Antibody Fv designs against a Bacteroidia GIY-YIG nuclease family protein

The target is a GIY-YIG nuclease family protein from Bacteroidia bacterium, possibly a single domain of it: MGWLYILYSKKADRFYIGSTAYPVEQRLRKHLTNHRGYTSRFKDWVIAYKELYGTYNEARKREMELKRSKDR

The starting Fv, numbered sequentially along each chain, is: VH: DVQLVESGGGLVQPGGSLRLSCTVSGISVSSFPVTWVRQAPGKGLEYIGYIDRAGGTIYADSVKGRFTISKDTSKNTVYLQMNSLRAEDTAVYYCARASIFQQGLDLWGQGTLVTVSS VL: DIQMTQSPSTLSASVGDRVTITCQSSQNISNYDFVSWYQQKPGKAPKLLIYWADRLQSGVPSRFSGSGSGTEFTLTISSLQPDDFATYYCAGGYSINSLTFGQGTKLEIK

Predicted starting complex, target first:
């Protein structure tokens, strides 16, 4: 199984779109501790949205599609 | 340009069933989550259910086990199947686009009336 | 799980007045401030005015504004116009997939 997820930071006023094979809450913790990632700059990221797909590859495909539509 | 139109409302007896449709034009129904909201005559808005882009569903406790949301992407339509209807289900039923990034319902249909009466 | 308690239930005002409608959540939602405001006229579907507590939806007049955080949220109309007489609803939750609406505020001409 795979998750598409969206994080929001009120401090950054930004969304982050990702996908994971693990529980989204576990993935959020990695974002908050990753020193090289954009999301590590703020501690107030929350899970704003998630969708469950049958496979991780399907969730990743939907992540890429959603990232393209967000740029509009 | 983007429109949602509800249909299928009408008069039904208590214990009966009815299926509502929410037909989407101007955009694919698969590109956003769809929410059902109802409003009893003279009353406020009540959130009743949600279908996400992957087909995952969530229901309010007041309708859980009796209502089912589904979609048919080939017809660009979301359905609300209502079973075991009660007088308290009498309402105008709206479908609405859920905006993931606004966390709000930014586009609504005009509603369809369901009356549950003997 | 979240309840939104809206006040007042009815508000009478005149054109040009400043009006304020309050919505309180049963739980603190300060990390999200996921509150939206809707306007509904008789026989019409609701219309989104405000999202994320204080963000103005495109096409909504700037006399509408939102504020608040945590448990108390407000909708303000700075100078009431004839077109603004309607019923107003707040909605809130932890996610778009589980919204709860307030009971509504009917704004009437005095």
């Amino acid at each position: 199984m795979g998750w598409l997820y969206i994080l929001y930071s009120k401090k950054a006023d930004r969304f982050y779109i990702g996908s994971t094979a693990y529980p989204v809450e576990q993935r959020l913790r990695k974002h908050l501790t990753n020193h090289r990632g954009y999301t590590s700059r703020f501690k107030d990221w929350v899970i704003a949205y998630k969708e469950l797909y049958g496979t991780y590859n399907e969730a990743r495909k939907r992540e890429m599609e959603l990232k393209r539509s967000k740029d509009r | 340009d983007v429109q949602l139109v509800e249909s299928g409302g009408g008069l039904v007896q208590p214990g009966g069933s009815l299926r509502l449709s929410c037909t989407v034009s101007g955009i694919s129904v698969s590109s956003f989550p769809v929410t059902w909201v109802r409003q009893a005559p003279g009353k406020g808005l009540e959130y009743i259910g949600y279908i996400d882009r992957a087909g995952g569903t969530i229901y309010a406790d007041s309708v859980k086990g009796r209502f089912t949301i589904s979609k048919d992407t080939s017809k660009n339509t979301v359905y609300l199947q209502m079973n075991s209807l009660r007088a308290e289900d009498t309402a105008v039923y709206y479908c609405a686009r859920a905006s993931i990034f606004q966390q709000g319902l930014d586009l609504w249909g005009q509603g369809t009336l369901v009356t549950v009466s003997s | 799980d979240i309840q939104m308690t809206q006040s007042p239930s009815t508000l009478s005002a005149s054109v040009g007045d400043r009006v304020t409608i309050t919505c309180q959540s049963s739980q603190n939602i300060s990390n999200y401030d996921f509150v939206s405001w809707y306007q509904q006229k008789p026989g019409k579907a609701p219309k989104l005015l405000i999202y994320w507590a204080d963000r103005l939806q495109s096409g909504v007049p700037s006399r509408f504004s939102g504020s608040g955080s945590g448990t108390e949220f407000t909708l303000t109309i700075s100078s009431l116009q004839p077109d603004d007489f309607a019923t107003y609803y707040c909605a809130g939750g932890y996610s778009i997939n589980s919204l709860t609406f307030g009971q509504g505020t009917k704004l009437e001409i005095k």

All structures and binding changes here are computed predictions, not measurements.

If VH F101E with VL I96V is tested, it should come out far behind the starting baseline. VH F101, in CDR-H3, lies against target I6, F15, I17, L66 and K70, while VL I96 rests on target Y49. The mutant cannot be placed reliably on the target, plausibly because glutamate brings a charge into a largely hydrophobic patch.

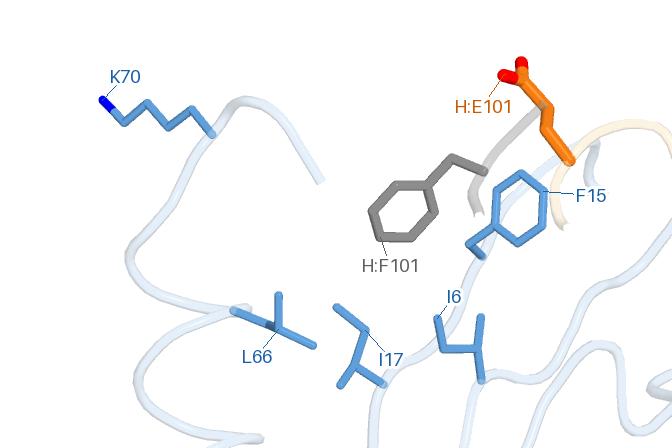
VH F101E with target I6, F15, I17, L66 and K70, showing the old side chain in gray, the new one in orange and target residues in blue. Here and below, any dashes link polar atoms that lie close in one sampled model; the text goes by what most predictions agree on, which may be fewer bonds.

Introduce VH F101E with VL S95Q and what you get is a steep decline in predicted binding. VL S95 only grazes target A48 in the baseline, and again no dependable binding mode emerges. The shared F101E is the likeliest cause.

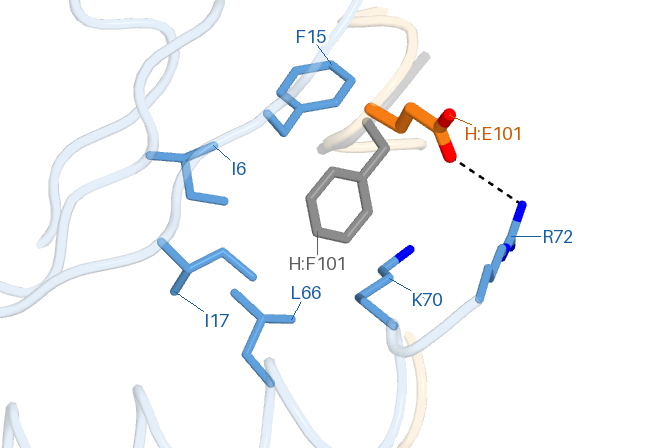
VH F101E with target I6, F15, I17, L66, K70 and R72.

The variant with VH R53D and VL N31R behaves in the model as a compromised binder. In CDR-H2, VH R53 forms a salt bridge with target E51 and leans on target L66. Aspartate keeps the backbone hydrogen bond to E51 and pairs with target R62, but sets a negative charge beside E51. That repulsion may outweigh the gains, including closer contact between VL R31 and target V46.

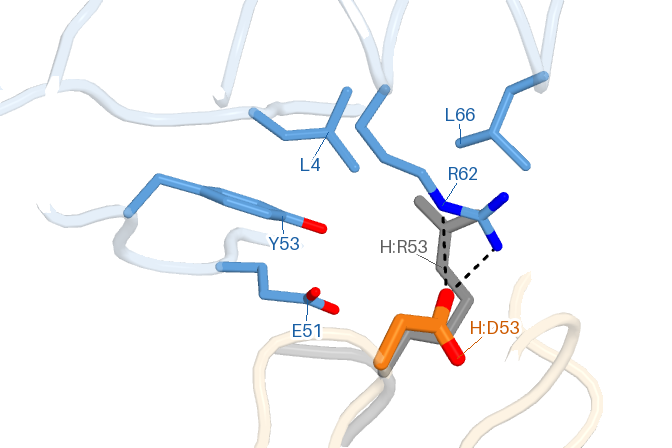
VH R53D with target E51, Y53, R62 and L66.

Carrying VH R53M and VL F34K, the binder forms a predicted interaction that is stronger than the baseline's. Methionine gives up the salt bridge but keeps the backbone hydrogen bond, lying uncharged against target E51 and R62. In CDR-L1, where VL F34 had no steady contact, lysine reaches target A48 and hydrogen bonds to its backbone. VH S30 and A54 add backbone hydrogen bonds to target R62 and E51, respectively. Either mutation could be responsible, and both enter the baseline.

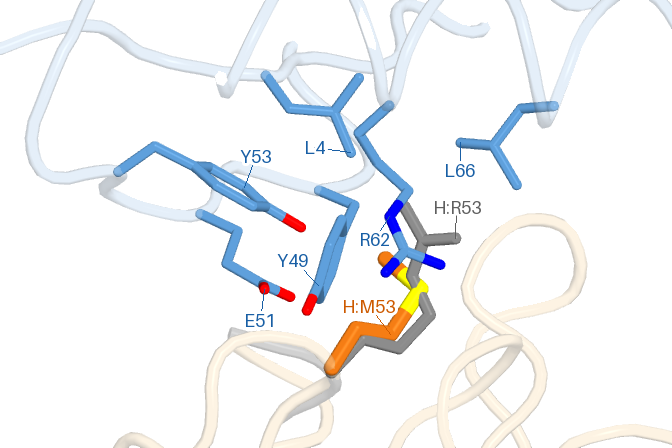
VH R53M with target Y49, E51, Y53, R62 and L66.

The VH F101V and VL N31I substitutions sharply reduce predicted affinity. Valine retains target F15 but loses I6, I17 and K70, and neighboring VH I100 loses target L66. VL position 31 skims target V46 both before and after. Hydrophobicity alone seems insufficient at VH 101, where the ring's reach probably matters.

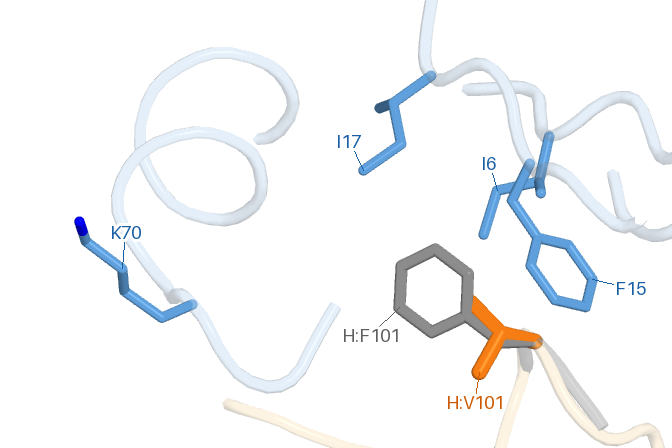
VH F101V with target I6, F15, I17 and K70.

If VH S31Y is tested with VL Y32I, R55P and I96L, it should come out behind the baseline. Proline in CDR-L2 removes VL R55's salt bridge to target D13 and hydrogen bond to target Y8, and may also strain the loop. The others offer little in return: VH Y31 only brushes the target helix, VL I32 picks up target V46, and VL L96 stays on target Y49. VH M53 also loses target R62.

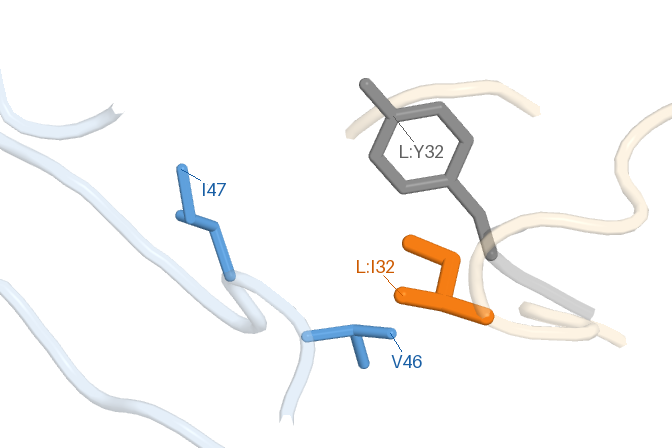
VL Y32I with target V46 and I47.

Introduce VH F101I with VL Y32I, W52L and R55K and the result is a large fall in predicted binding. VH I101 holds target I6 and F15 but misses I17 and K70. VL W52 had covered target Y8, V46 and A48 and made a backbone hydrogen bond to K10, whereas leucine meets only F15. VL I32 moves onto Y8 and A48, and VL K55 keeps the D13 salt bridge, but VL D54 loses its pairing with K10. Shrinking both aromatics probably does the damage.

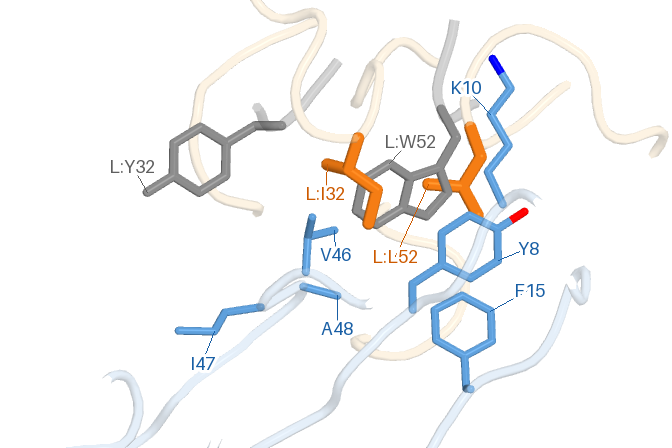
VL Y32I and W52L with target Y8, K10, F15, V46, I47 and A48.

The variant with VH Y50F and D52Y is modelled as an improved binder. VH D52 sat close to target E51, acid against acid. Tyrosine removes that repulsion and spreads across target Y49 and E51, which plausibly outweighs the hydrogen bond to Y49 lost with the VH Y50 hydroxyl. Both CDR-H2 mutations are carried forward.

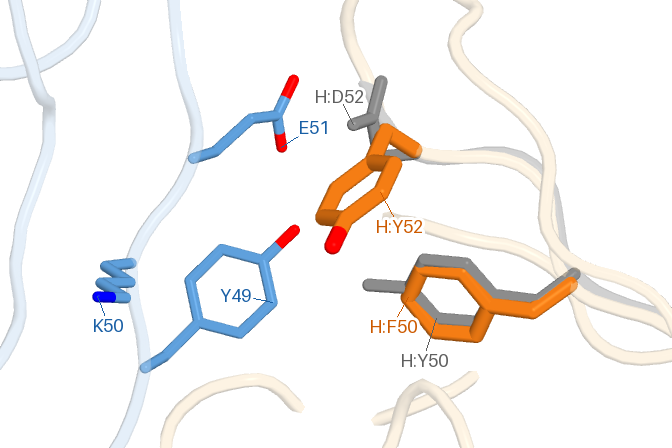
VH D52Y and Y50F with target Y49, K50 and E51.

Carrying VL N31S and R55K, the binder forms a predicted interaction that roughly matches the baseline's. Serine drops a marginal contact with target V46. VL R55 had hydrogen bonded to target Y8 and the K10 backbone and paired with D13, while lysine here only grazes Y8 and D13. VL D33 also loses its salt bridge to K10. The contacts do not explain why this costs so little, and the baseline stays.

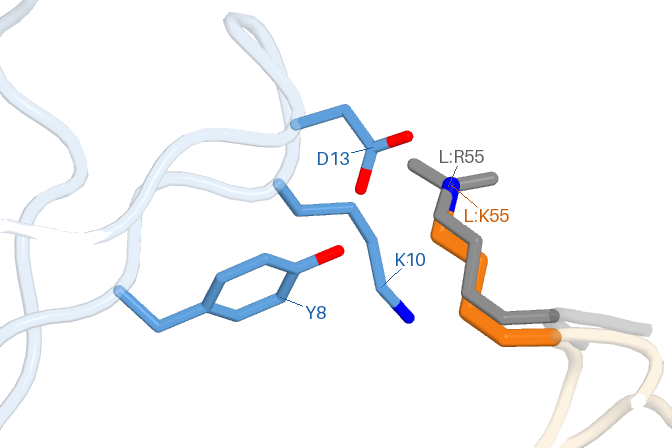
VL R55K with target Y8, K10 and D13.

The VH Y52K and VL R55Y substitutions greatly reduce predicted affinity. VH K52 stays against target E51 without forming a salt bridge and loses target Y49. VL Y55 hydrogen bonds to target Y8 and D13 but has no charge to offer, and VL D33 and W52 lose their bonds to target K10. The lost ring at VH 52 and the disturbed contacts around K10 may both contribute.

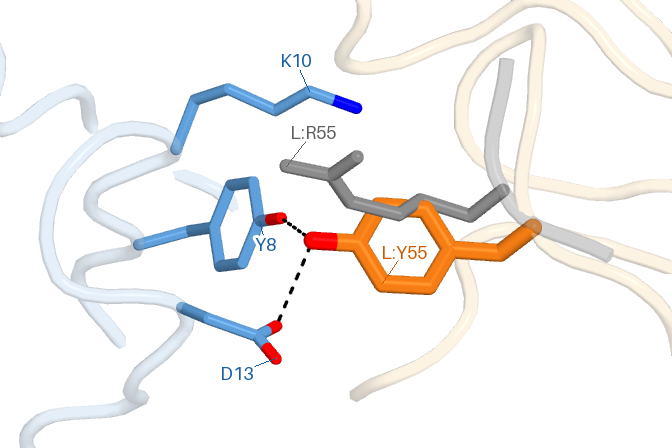
VL R55Y with target Y8, K10 and D13.

If VH Q103I with VL N31S is tested, it should come out about level with the baseline. In CDR-H3, isoleucine gives up glutamine's hydrogen bond to the target A48 backbone but still rests on that residue, so nonpolar contact appears adequate here. VL 31 remains at the fringe of target V46. Neither mutation is kept.

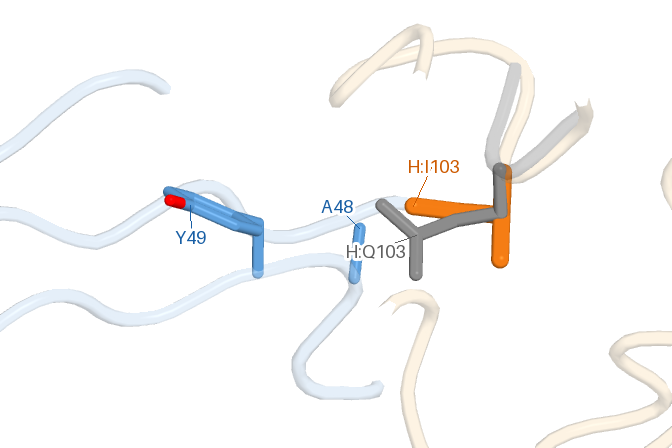
VH Q103I with target A48 and Y49.

Introduce VH Q103I with VL R55K and you get essentially no shift in predicted binding. VH I103 again sits on target A48. VL K55 keeps the salt bridge to target D13 without arginine's hydrogen bonds to Y8 and K10, suggesting that those bonds are dispensable. The baseline stands.

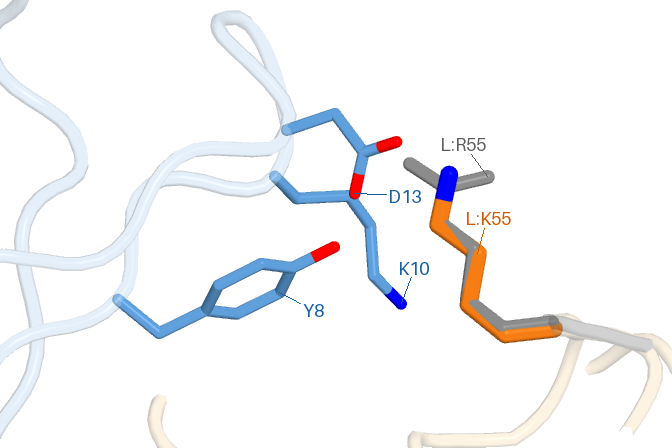
VL R55K with target Y8, K10 and D13.

The variant with VH S99D and Q103I behaves computationally as a binder about equivalent to the baseline. VH 99 has no steady target contact as serine or aspartate, and VH I103 makes the same trade at target A48. The pair is not retained.

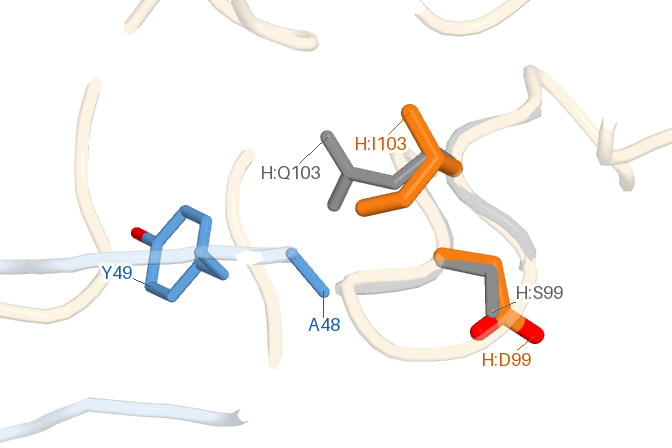
VH Q103I and S99D with target A48 and Y49.

Carrying VH S99D, Q103I and G104A with VL R55K, the binder forms a predicted interaction that is stronger than the baseline's. The contacts do not explain it: VH D99 and A104 make no steady target contact, VH I103 and VL K55 shed hydrogen bonds as before, and VL D33 loses its salt bridge to target K10. G104A is the new ingredient, and alanine might stiffen CDR-H3, but the combination could matter instead. All four mutations join the baseline.

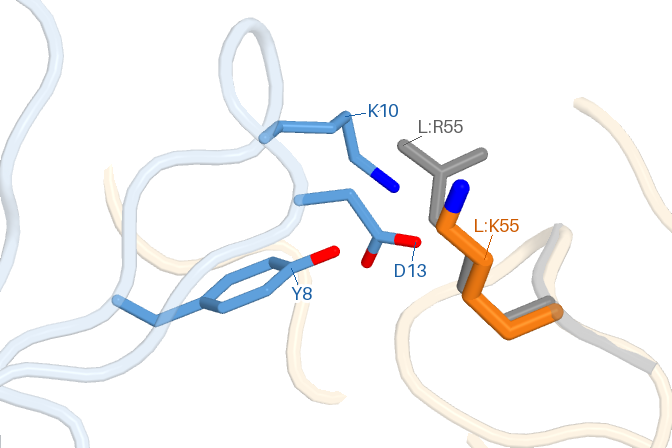
VL R55K with target Y8, K10 and D13.

The VH I103V and VL I96V substitutions are roughly neutral for predicted affinity. The shorter side chains still reach target A48 and Y49, respectively, so both sites appear to tolerate trimming. VL K34 loses its hold on A48 without evident cost. The baseline is unchanged.

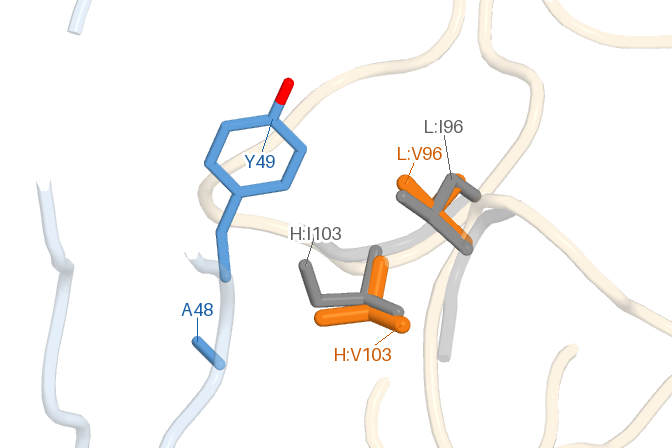
VH I103V and VL I96V with target A48 and Y49.

If VH M53N with VL Y32L is tested, it should come out behind the baseline. Asparagine keeps the backbone hydrogen bond to target E51 and adds one to target Y53, but no longer lies across E51 and R62, and VH S30 loses its bond to R62. VL 32 shifts from grazing target I47 to resting on V46, and VL D33 regains target K10. A short polar side chain may suit VH 53 poorly, though the VL mutation could also be responsible.

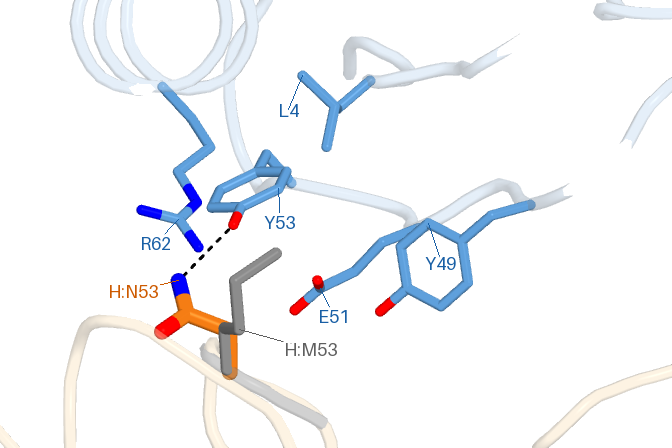
VH M53N with target Y49, E51, Y53 and R62.

Introduce VH M53G with VL K55R and predicted binding hardly shifts. Glycine retains only a faint contact with target E51, and VH S31 replaces S30 in bonding to target R62. VL R55 recovers its hydrogen bonds to target Y8 and K10. These might offset a loss, but arginine and lysine looked interchangeable earlier, so methionine's packing may simply be dispensable. The baseline stays.

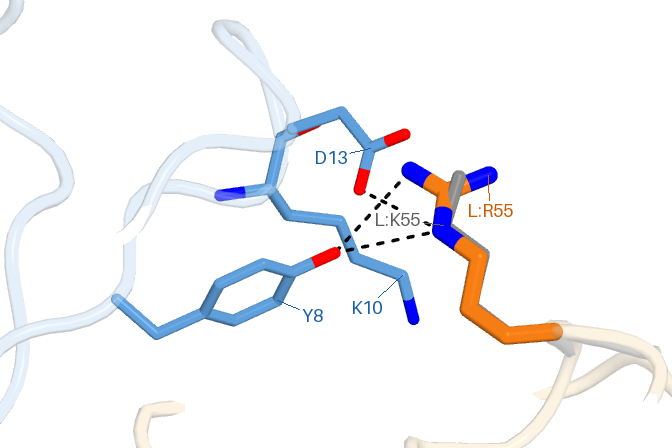
VL K55R with target Y8, K10 and D13.

The best design carries VH Y50F, D52Y, R53M, S99D, Q103I and G104A with VL F34K and R55K. It has a confidently modelled interface and is predicted to bind far better than the start: VH: DVQLVESGGGLVQPGGSLRLSCTVSGISVSSFPVTWVRQAPGKGLEYIGFIYMAGGTIYADSVKGRFTISKDTSKNTVYLQMNSLRAEDTAVYYCARADIFQIALDLWGQGTLVTVSS VL: DIQMTQSPSTLSASVGDRVTITCQSSQNISNYDKVSWYQQKPGKAPKLLIYWADKLQSGVPSRFSGSGSGTEFTLTISSLQPDDFATYYCAGGYSINSLTFGQGTKLEIK

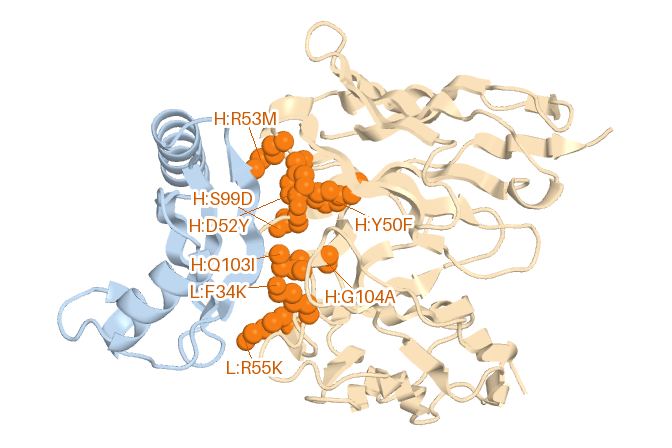
The final complex, with the target in pale blue, the binder in pale orange and side chains that differ from the start as orange spheres.

For this target, the predictions favor aromatic side chains over its strands: phenylalanine at VH 101 against target I6, F15, I17 and K70, tyrosine at VH 52 across target Y49 and E51, and tryptophan at VL 52 over target Y8, V46 and A48. Methionine at VH 53 accompanies backbone hydrogen bonding to target E51, although glycine is tolerated alongside VL R55. Aliphatic side chains suffice at VH 103 and VL 96, facing target A48 and Y49. The favored polar contacts are lysine or arginine at VL 55 near target D13, aspartate at VL 54 near target K10, and lysine at VL 34 reaching the target I47 and A48 backbone.

The predictions argue against acidic or smaller residues at VH 101, aspartate beside target E51, asparagine at VH 53, and proline or tyrosine at VL 55. Every candidate replacing VL Y32 with an aliphatic residue also falls behind. Since no mutation is tested alone, each of these preferences is an inference from combinations.